# A nanobody on the strands of unc-89

The surface we are looking at today is built mostly from β-strands, with a little loop and helix at its margins. It offers a binder nonpolar leucine, isoleucine and methionine side chains, set among polar and charged ones such as glutamine, threonine and arginine. It belongs to a protein listed as muscle M-line assembly protein unc-89 from Salmonella enterica, and our sequence may be just one domain of it.

Here is the target: MRLLAVVSKLTGVSTTVESSAVTLNAPSIVKLSVARDEISQLTRINQDLMVTLHSGETITIKNFYVTNDLGASQLVWRKAMARYGG

And here is the starting binder, a nanobody of 125 residues: QVQLVESGGGSVQAGGSLRLSCAASGRTFSLGAMAWFRQAPGKERENVAVIILPVNKTYYAESVKGRFTISRDNAKNTVYLQMNSLKPEDTAVYYCAAASGRGTIDVSIDGLKYWGQGTQVTVSS

Computed backbone of the complex, before any changes:
Amino acid sequence: MRLLAVVSKLTGVSTTVESSAVTLNAPSIVKLSVARDEISQLTRINQDLMVTLHSGETITIKNFYVTNDLGASQLVWRKAMARYGG
Amino acid sequence: QVQLVESGGGSVQAGGSLRLSCAASGRTFSLGAMAWFRQAPGKERENVAVIILPVNKTYYAESVKGRFTISRDNAKNTVYLQMNSLKPEDTAVYYCAAASGRGTIDVSIDGLKYWGQGTQVTVSS
């Protein structure tokens, strides 16, 4: 299982998720426990983002591309100042 | 650089099964995703299933989940769509599509670079 931190842009609450999948209920900042160079591919499918690691593991972030008045979700990895998304 | 050829389409009664094939040729080693789309008359083309390469992770549209299975024959650069429990609403032209693994792949009509010519599937009630 992979550790993720999800910070909701709606509430500001940070939730730790120990799963290879998470469903967002609002635009959020999703923090991965891996560095950028561990990510081999980012794949958008409909409103979802799949993160593929060089290890072959995948992390699914459902509703990542859903936007509203709070904006868009963002993907952040272990190194500060790095992000993916709007 | 990549050519895709679909086969396996045809007519079947509701409840039946079909298996579609998509043979890829050319510079296939760089592919990061392959997908099946379908388009019914008068409707927009829609994603049915995705396989992310080389890890073979799969994704399905809700309307086909549990009935369709996408798979890959690594030795033949061929992707399959096994379609079970077919319904009349599955009637469509089915297209195979692919994209290279560079950067972010968007599995959509605009994001996928390589497309086959399509194969007709007709499901009668």
């Amino acid at each position: 299982m992979r550790l993720l931190a999800v910070v909701s842009k709606l509430t500001g609450v940070s939730t730790t998720v120990e799963s290879s999948a998470v469903t967002l209920n609002a635009p959020s900042i999703v923090k991965l426990s891996v560095a950028r160079d561990e990510i081999s591919q980012l794949t958008r499918i409909n409103q979802d983002l799949m993160v593929t690691l060089h290890s072959g593991e995948t992390i699914t972030i459902k509703n990542f591309y859903v936007t509203n008045d709070l904006g868009a979700s963002q993907l952040v990895w272990r190194k500060a100042m790095a992000r993916y998304g709007g | 650089q990549v050519q895709l050829v679909e086969s396996g389409g045809g007519s079947v009664q509701a409840g039946g099964s079909l298996r579609l094939s998509c043979a890829a040729s050319g510079r296939t080693f760089s592919l990061g995703a392959m997908a099946w789309f379908r388009q019914a008359p008068g409707k927009e083309r829609e994603n049915v299933a995705v396989i992310i390469l080389p890890v073979n992770k799969t994704y399905y549209a809700e309307s086909v989940k549990g009935r369709f299975t996408i798979s890959r024959d690594n030795a033949k650069n061929t992707v399959y769509l096994q379609m079970n429990s077919l319904k009349p609403e599955d009637t469509a032209v089915y297209y195979c599509a692919a994209a290279s693994g560079r950067g972010t792949i968007d599995v959509s009509i605009d994001g996928l670079k390589y497309w086959g010519q399509g194969t007709q599937v007709t499901v009668s009630s």

Every structure and binding outcome that follows is a computer model's prediction, and none is measured. Residues are numbered sequentially along each chain, with no antibody numbering scheme.

At the start, G32 in the binder's CDR1 loop makes a backbone hydrogen bond to target Q41. CDR2 lies across target T43, I45, M50 and their neighbours, while CDR3 pairs backbone to backbone with target L42 and R44. Each candidate is made from the best design so far, which I call the working design, and is judged against it. Try guessing each result as we go.

## Around target Q41 and T43

We begin with A33V in CDR1, where the binder's alanine has no stable contact with the target. With this replacement, predicted binding improves, and the candidate becomes our working design. The valine just grazes target Q41 and T43, while binder I105 stops resting against T43. Such light contact explains little, though a somewhat larger side chain may fill a gap or steady the loops around it.

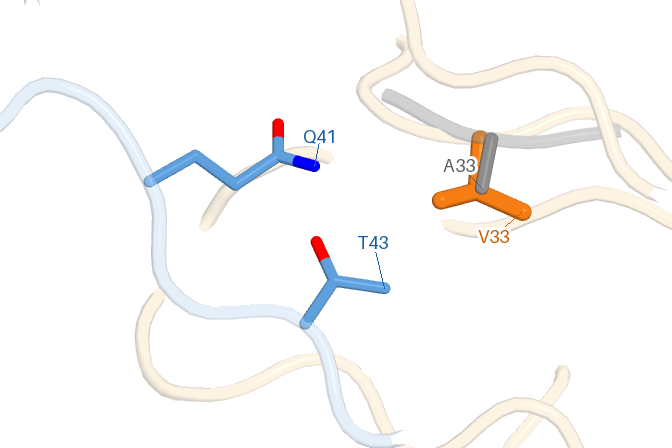
A33V is shown beside target Q41 and T43, with the old side chain in gray, the new one in orange and the target's residues in blue. These views use one predicted model apiece and draw its polar contacts as dashes; the text goes by what most predictions agree on, which may be fewer bonds.

Now take that valine, with its faint touch on target Q41 and T43, and try V33P. If the binder undergoes this replacement, the complex is predicted to form less readily, so valine stays. Proline sits against target T43, as binder T104 now does, but binder I105 loses its contact with target Q41. Proline restricts the backbone and lacks an amide hydrogen, which may suit this position poorly.

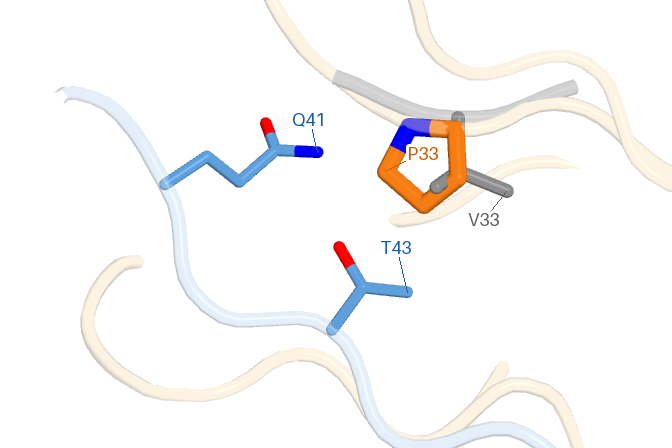
V33P is shown with target Q41 and T43.

Over in CDR3, we have I105N. The binder's isoleucine leans on target Q41, and its backbone hydrogen-bonds to the backbone of target L42 and R44. With I105N in place, predicted binding is weaker than for the working design. The asparagine keeps the backbone pairing and even hydrogen-bonds to Q41. My inference is that this polar bond does not repay the loss of isoleucine's nonpolar bulk.

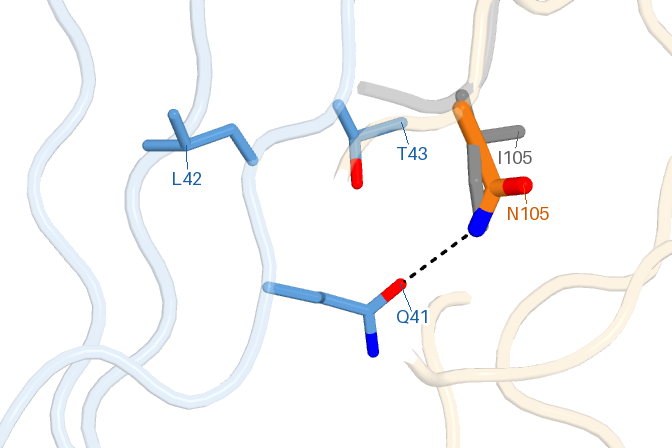
I105N is shown with target Q41, L42 and T43.

The candidate L53V shortens a CDR2 leucine that only brushes target Q41. With L53V, the modelled binder holds the target about as firmly, and we keep the leucine. Valine brushes Q41 in the same way, so there is probably little at stake between these two side chains.

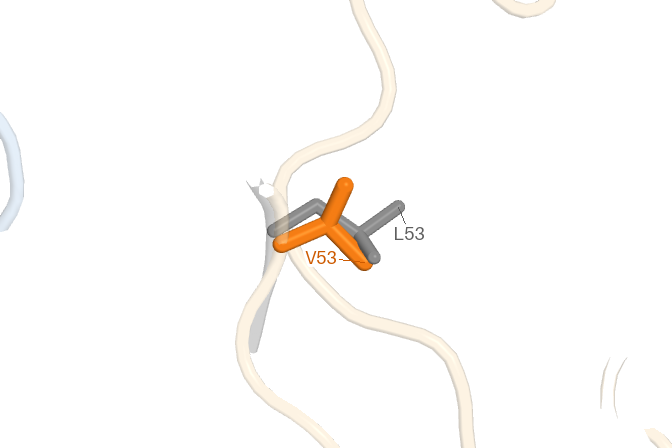
L53V is shown with no target residue close enough to be drawn.

Back at binder I105, the replacement I105G removes the side chain that lies against target Q41, beside the backbone pairing with target L42 and R44. For this variant, binding is expected to fall far below that of the working design. The model cannot place the binder with confidence, so I have no new contacts to describe. Isoleucine favors an extended strand, whereas glycine is very flexible, and the loop may lose both its packing and its shape.

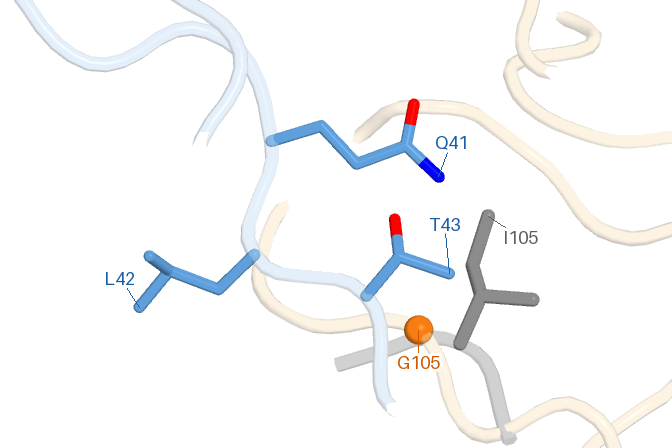
I105G is shown with target Q41, L42 and T43.

## The face under CDR2

Consider I52E, at a binder isoleucine that rests on target T43 and M50. In silico, this variant's affinity declines relative to the working design. Glutamate hydrogen-bonds to target T43 and T52, but the M50 contact goes, and binder V55 lets go of target T52 and G56. The backbone hydrogen bond to target Q41 also passes from binder G32 to G103. A likely reading is that the patch around the methionine prefers a nonpolar partner, since pulling a charge out of water is costly.

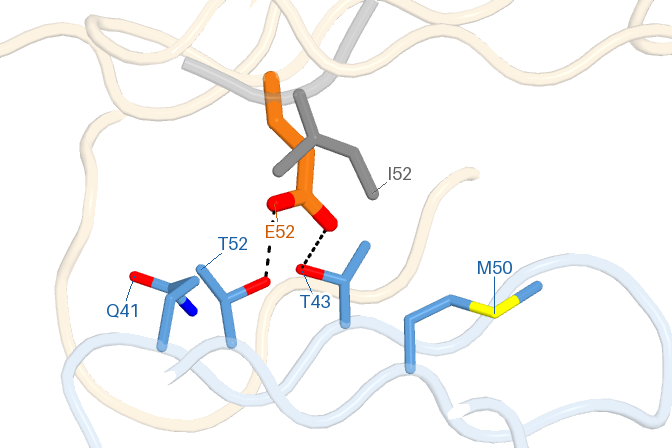
I52E is shown with target Q41, T43, M50 and T52.

Our next candidate combines V55H and K57Q. Binder V55 lies against target T52 and G56, and binder K57 against target T58. As for this pair, predicted binding is essentially unaffected, and neither is carried forward. Both new residues touch target G56, with the histidine hydrogen-bonding to the backbone of target H54 and the glutamine to that of G56.

Elsewhere, binder I52 and G103 pick up target Q41, and binder T104 picks up target T43. The hydrogen bonds from binder G32 to target Q41 and from binder Y59 to target N46 disappear. The gains and losses may simply cancel.

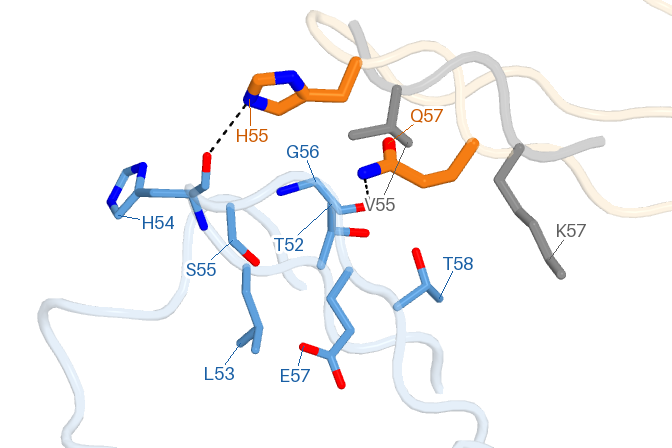
V55H and K57Q are shown with the target stretch from T52 to T58.

What about P54R, at a binder proline with no lasting target contact? If the binder takes this replacement, the complex is predicted to form about as readily, so the proline remains. Arginine reaches target S40, but a long, flexible side chain touching the rim of the site probably adds little.

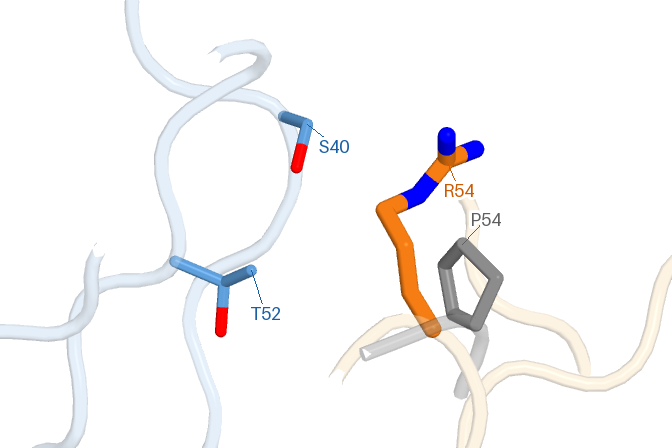
P54R is shown with target S40 and T52.

## Along the strand from target Q41 to I45

We return to CDR3 for T104V, where the binder's threonine sits against target L42. With T104V in place, computed binding is about the same as for the working design, which stays as it is. Valine also sits against L42. The two side chains have nearly the same shape, which suggests that threonine's hydroxyl contributes little here.

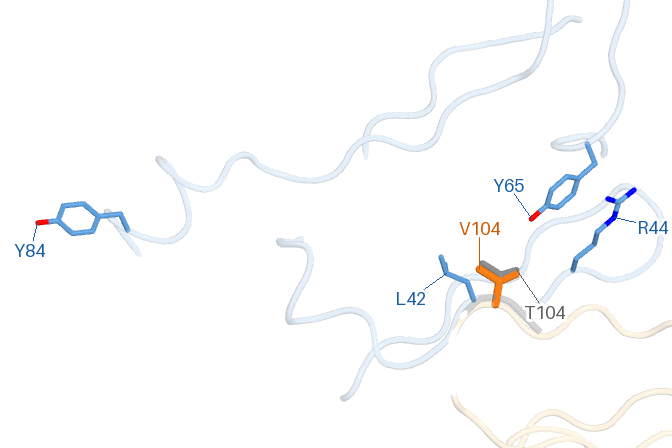
T104V is shown with target L42, R44, Y65 and Y84.

A little further along comes V107M. The binder's valine pairs its backbone with that of target R44 and nestles against target I45. With V107M, the binder is predicted to hold the target far less firmly. Methionine keeps the backbone bond and spreads over target T43, R44 and I45, while binder V50 loses its contact with I45.

Binder T104 also gains target T43, the bond to target Q41 moves from binder G32 to G103, and binder Y59 loses its bond to target N46. We saw those shifts with V55H and K57Q at no net cost, so I suspect the main trouble is a long side chain crowding the fit around I45.

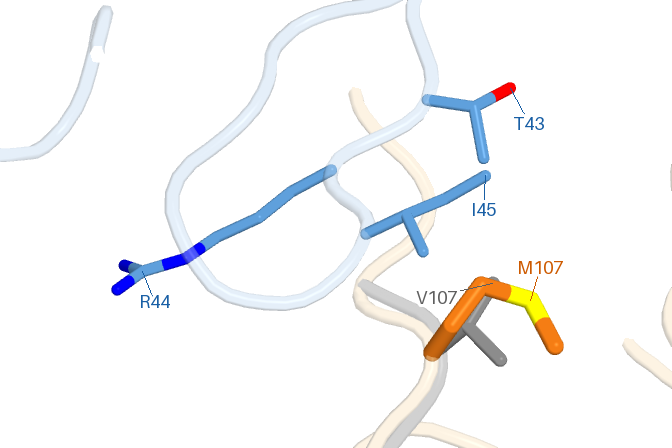
V107M is shown with target T43, R44 and I45.

Now take G101T together with I105Y. Binder G101 scarcely meets target Q41, while binder I105 leans on Q41 and pairs with the backbone of target L42 and R44. Once both replacements are made, binding is expected to decrease sharply relative to the working design. Tyrosine keeps the isoleucine's contacts, and threonine makes no stable contact, so the contacts do not explain a drop this large. The ring may be too bulky, or the loop may need its glycine, and this candidate cannot tell us which.

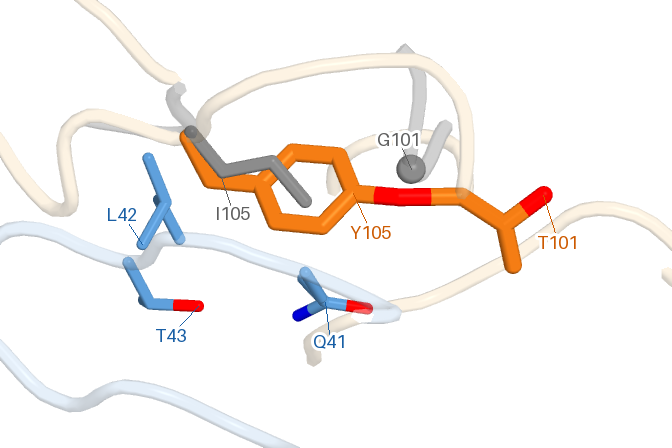
I105Y and G101T are shown with target Q41, L42 and T43.

In CDR1, V33W replaces the binder valine that grazes target Q41 and T43. In silico, affinity falls far below that of the working design, and no reliable bound arrangement emerges. With valine ahead of alanine, proline and tryptophan, the position seems to have room for a modest branched side chain, but not for a large ring system.

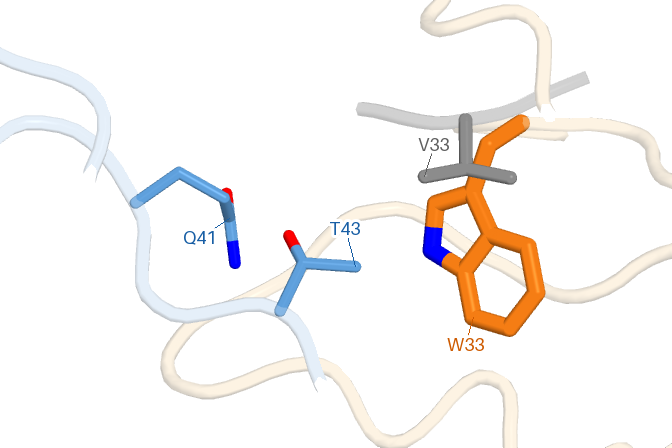
V33W is shown with target Q41 and T43.

Then we have I105S, again at the binder isoleucine that touches target Q41 and pairs with target L42 and R44. On this replacement, predicted binding suffers. Serine preserves the backbone hydrogen bonds but gives up the packing against Q41. As with asparagine, the backbone pairing apparently works best with a nonpolar side chain alongside it.

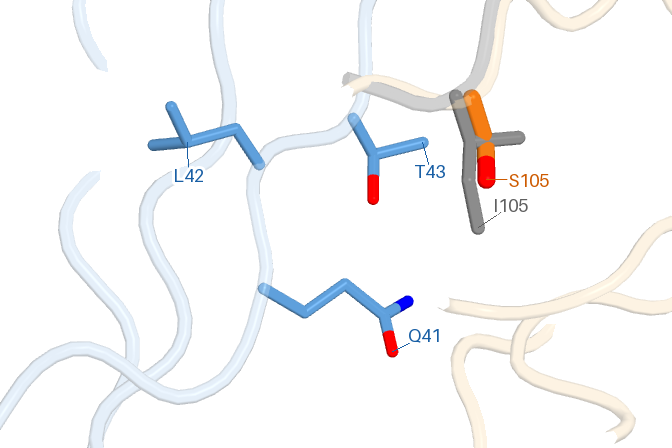
I105S is shown with target Q41, L42 and T43.

## CDR3 and the surroundings of target L42

Here is T104F, at the binder threonine that rests on target L42. If the binder undergoes this replacement, the complex is predicted to form more readily, and T104F joins A33V in the working design. Phenylalanine covers L42 and also reaches target R44. Since valine made no real difference, being nonpolar is probably not enough. The gain more likely comes from the reach and broad face of the ring, which can lie against leucine and the long arginine side chain.

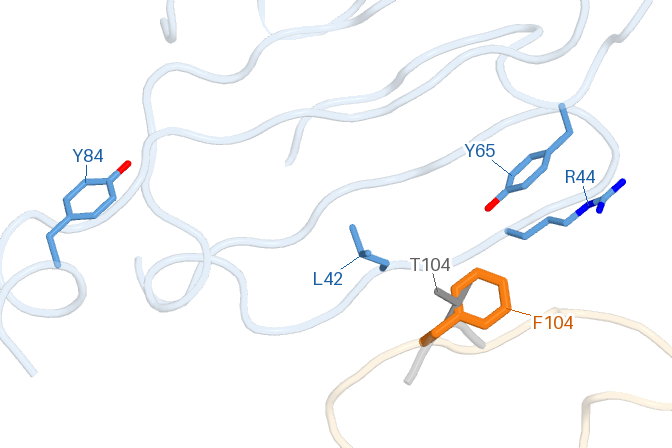
T104F is shown with target L42, R44, Y65 and Y84.

The next candidate carries I105E and V107L. Binder I105 and V107 touch target Q41 and I45 respectively, and between them pair with the backbone of target L42 and R44. With both in place, predicted binding is much weaker than for the working design, and the model settles on no trustworthy complex. A charge at 105 and a longer side chain at 107 are both plausible culprits, given what we have seen, but we cannot divide the blame.

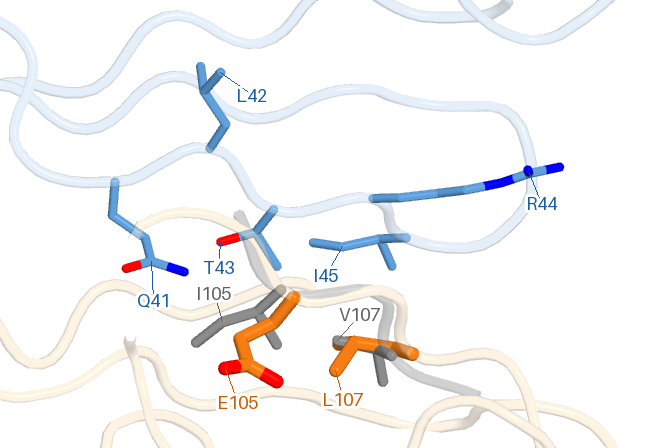
I105E and V107L are shown with the target strand from Q41 to I45.

Another pair is G103L with K113D. Binder G103 at this point hydrogen-bonds backbone to backbone with target L42, and binder K113 has no persistent target contact. With these replacements, the modelled binder holds the target more firmly, and both enter the working design. Leucine retains the backbone bond and adds side-chain contact with target R36 and L42, while the aspartate stays off the interface. The added packing is the more visible explanation, but neither replacement is tried alone, and the charge reversal could also matter.

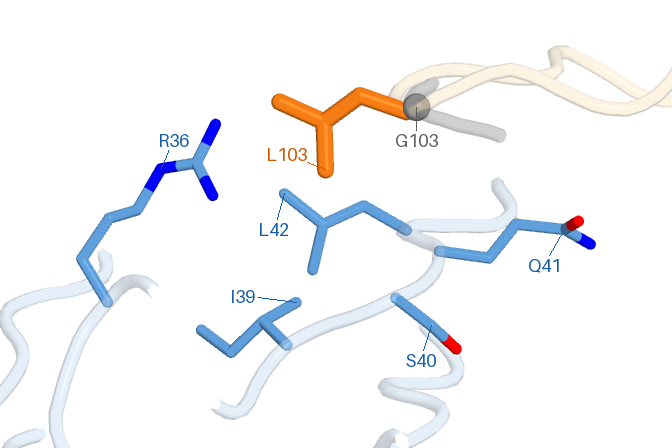
G103L is shown with target R36, I39, S40, Q41 and L42.

Next door, R102Y replaces a binder arginine that only skims target S40 and Q41. For this variant, binding is expected to decrease relative to the working design, so arginine stays. Tyrosine skims the same residues, and over in CDR2, binder Y59 stops resting against target D48. The local contacts do not account for the decline, though the distant loss might reflect a small shift in how the binder sits.

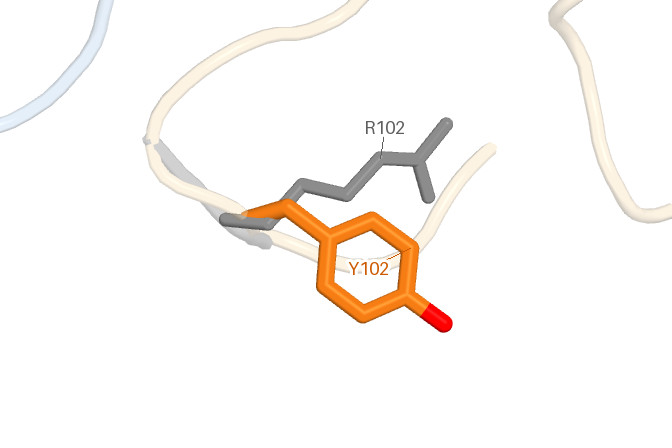
R102Y is shown with no target residue near enough to be drawn.

## The whole interface

The best design overall carries A33V, G103L, T104F and K113D. It is predicted to bind far better than the starting nanobody, and its interface is modelled with confidence.

Here is its sequence: QVQLVESGGGSVQAGGSLRLSCAASGRTFSLGVMAWFRQAPGKERENVAVIILPVNKTYYAESVKGRFTISRDNAKNTVYLQMNSLKPEDTAVYYCAAASGRLFIDVSIDGLDYWGQGTQVTVSS

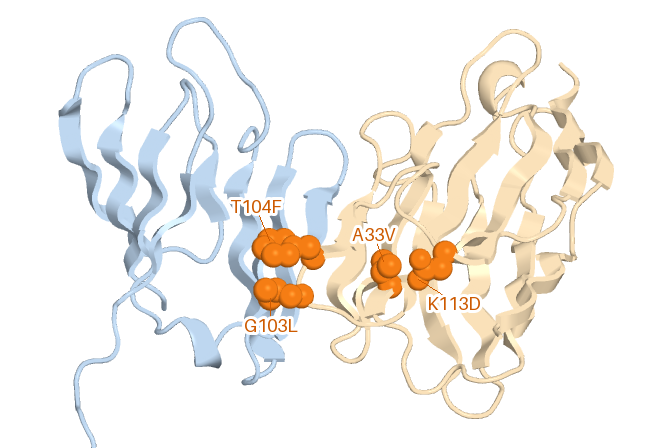
The whole final complex is shown with the target in pale blue, the binder in pale orange and the side chains that differ from the start as orange spheres.

So what does this target want? The predictions favor a CDR3 that runs alongside the target's strand, with binder positions 103, 105 and 107 pairing backbone to backbone with target L42 and R44. They favor compact, branched, nonpolar side chains at 105 and 107, namely isoleucine against target Q41 and valine against target I45. Around target L42 they welcome more bulk, with phenylalanine at binder 104 and, in company with D113, leucine at 103. In the final complex the phenylalanine keeps only its L42 contact, and binder D106 lies against target R44.

On the neighbouring face, the predictions favor valine at binder 33 and a nonpolar isoleucine at binder 52, over target T43 and M50. Binder V50 and Y59, never replaced here, cover target I45, and Y59 also hydrogen-bonds to target D48. Binder positions 53, 54, 55 and 57 tolerate the replacements tried without gaining from them.

The predictions argue against proline or tryptophan at binder 33, tyrosine at 102, glycine at 105 and methionine at 107. They also argue against trading nonpolar packing for a polar side chain at 52 or 105, even when the trade brings a new hydrogen bond.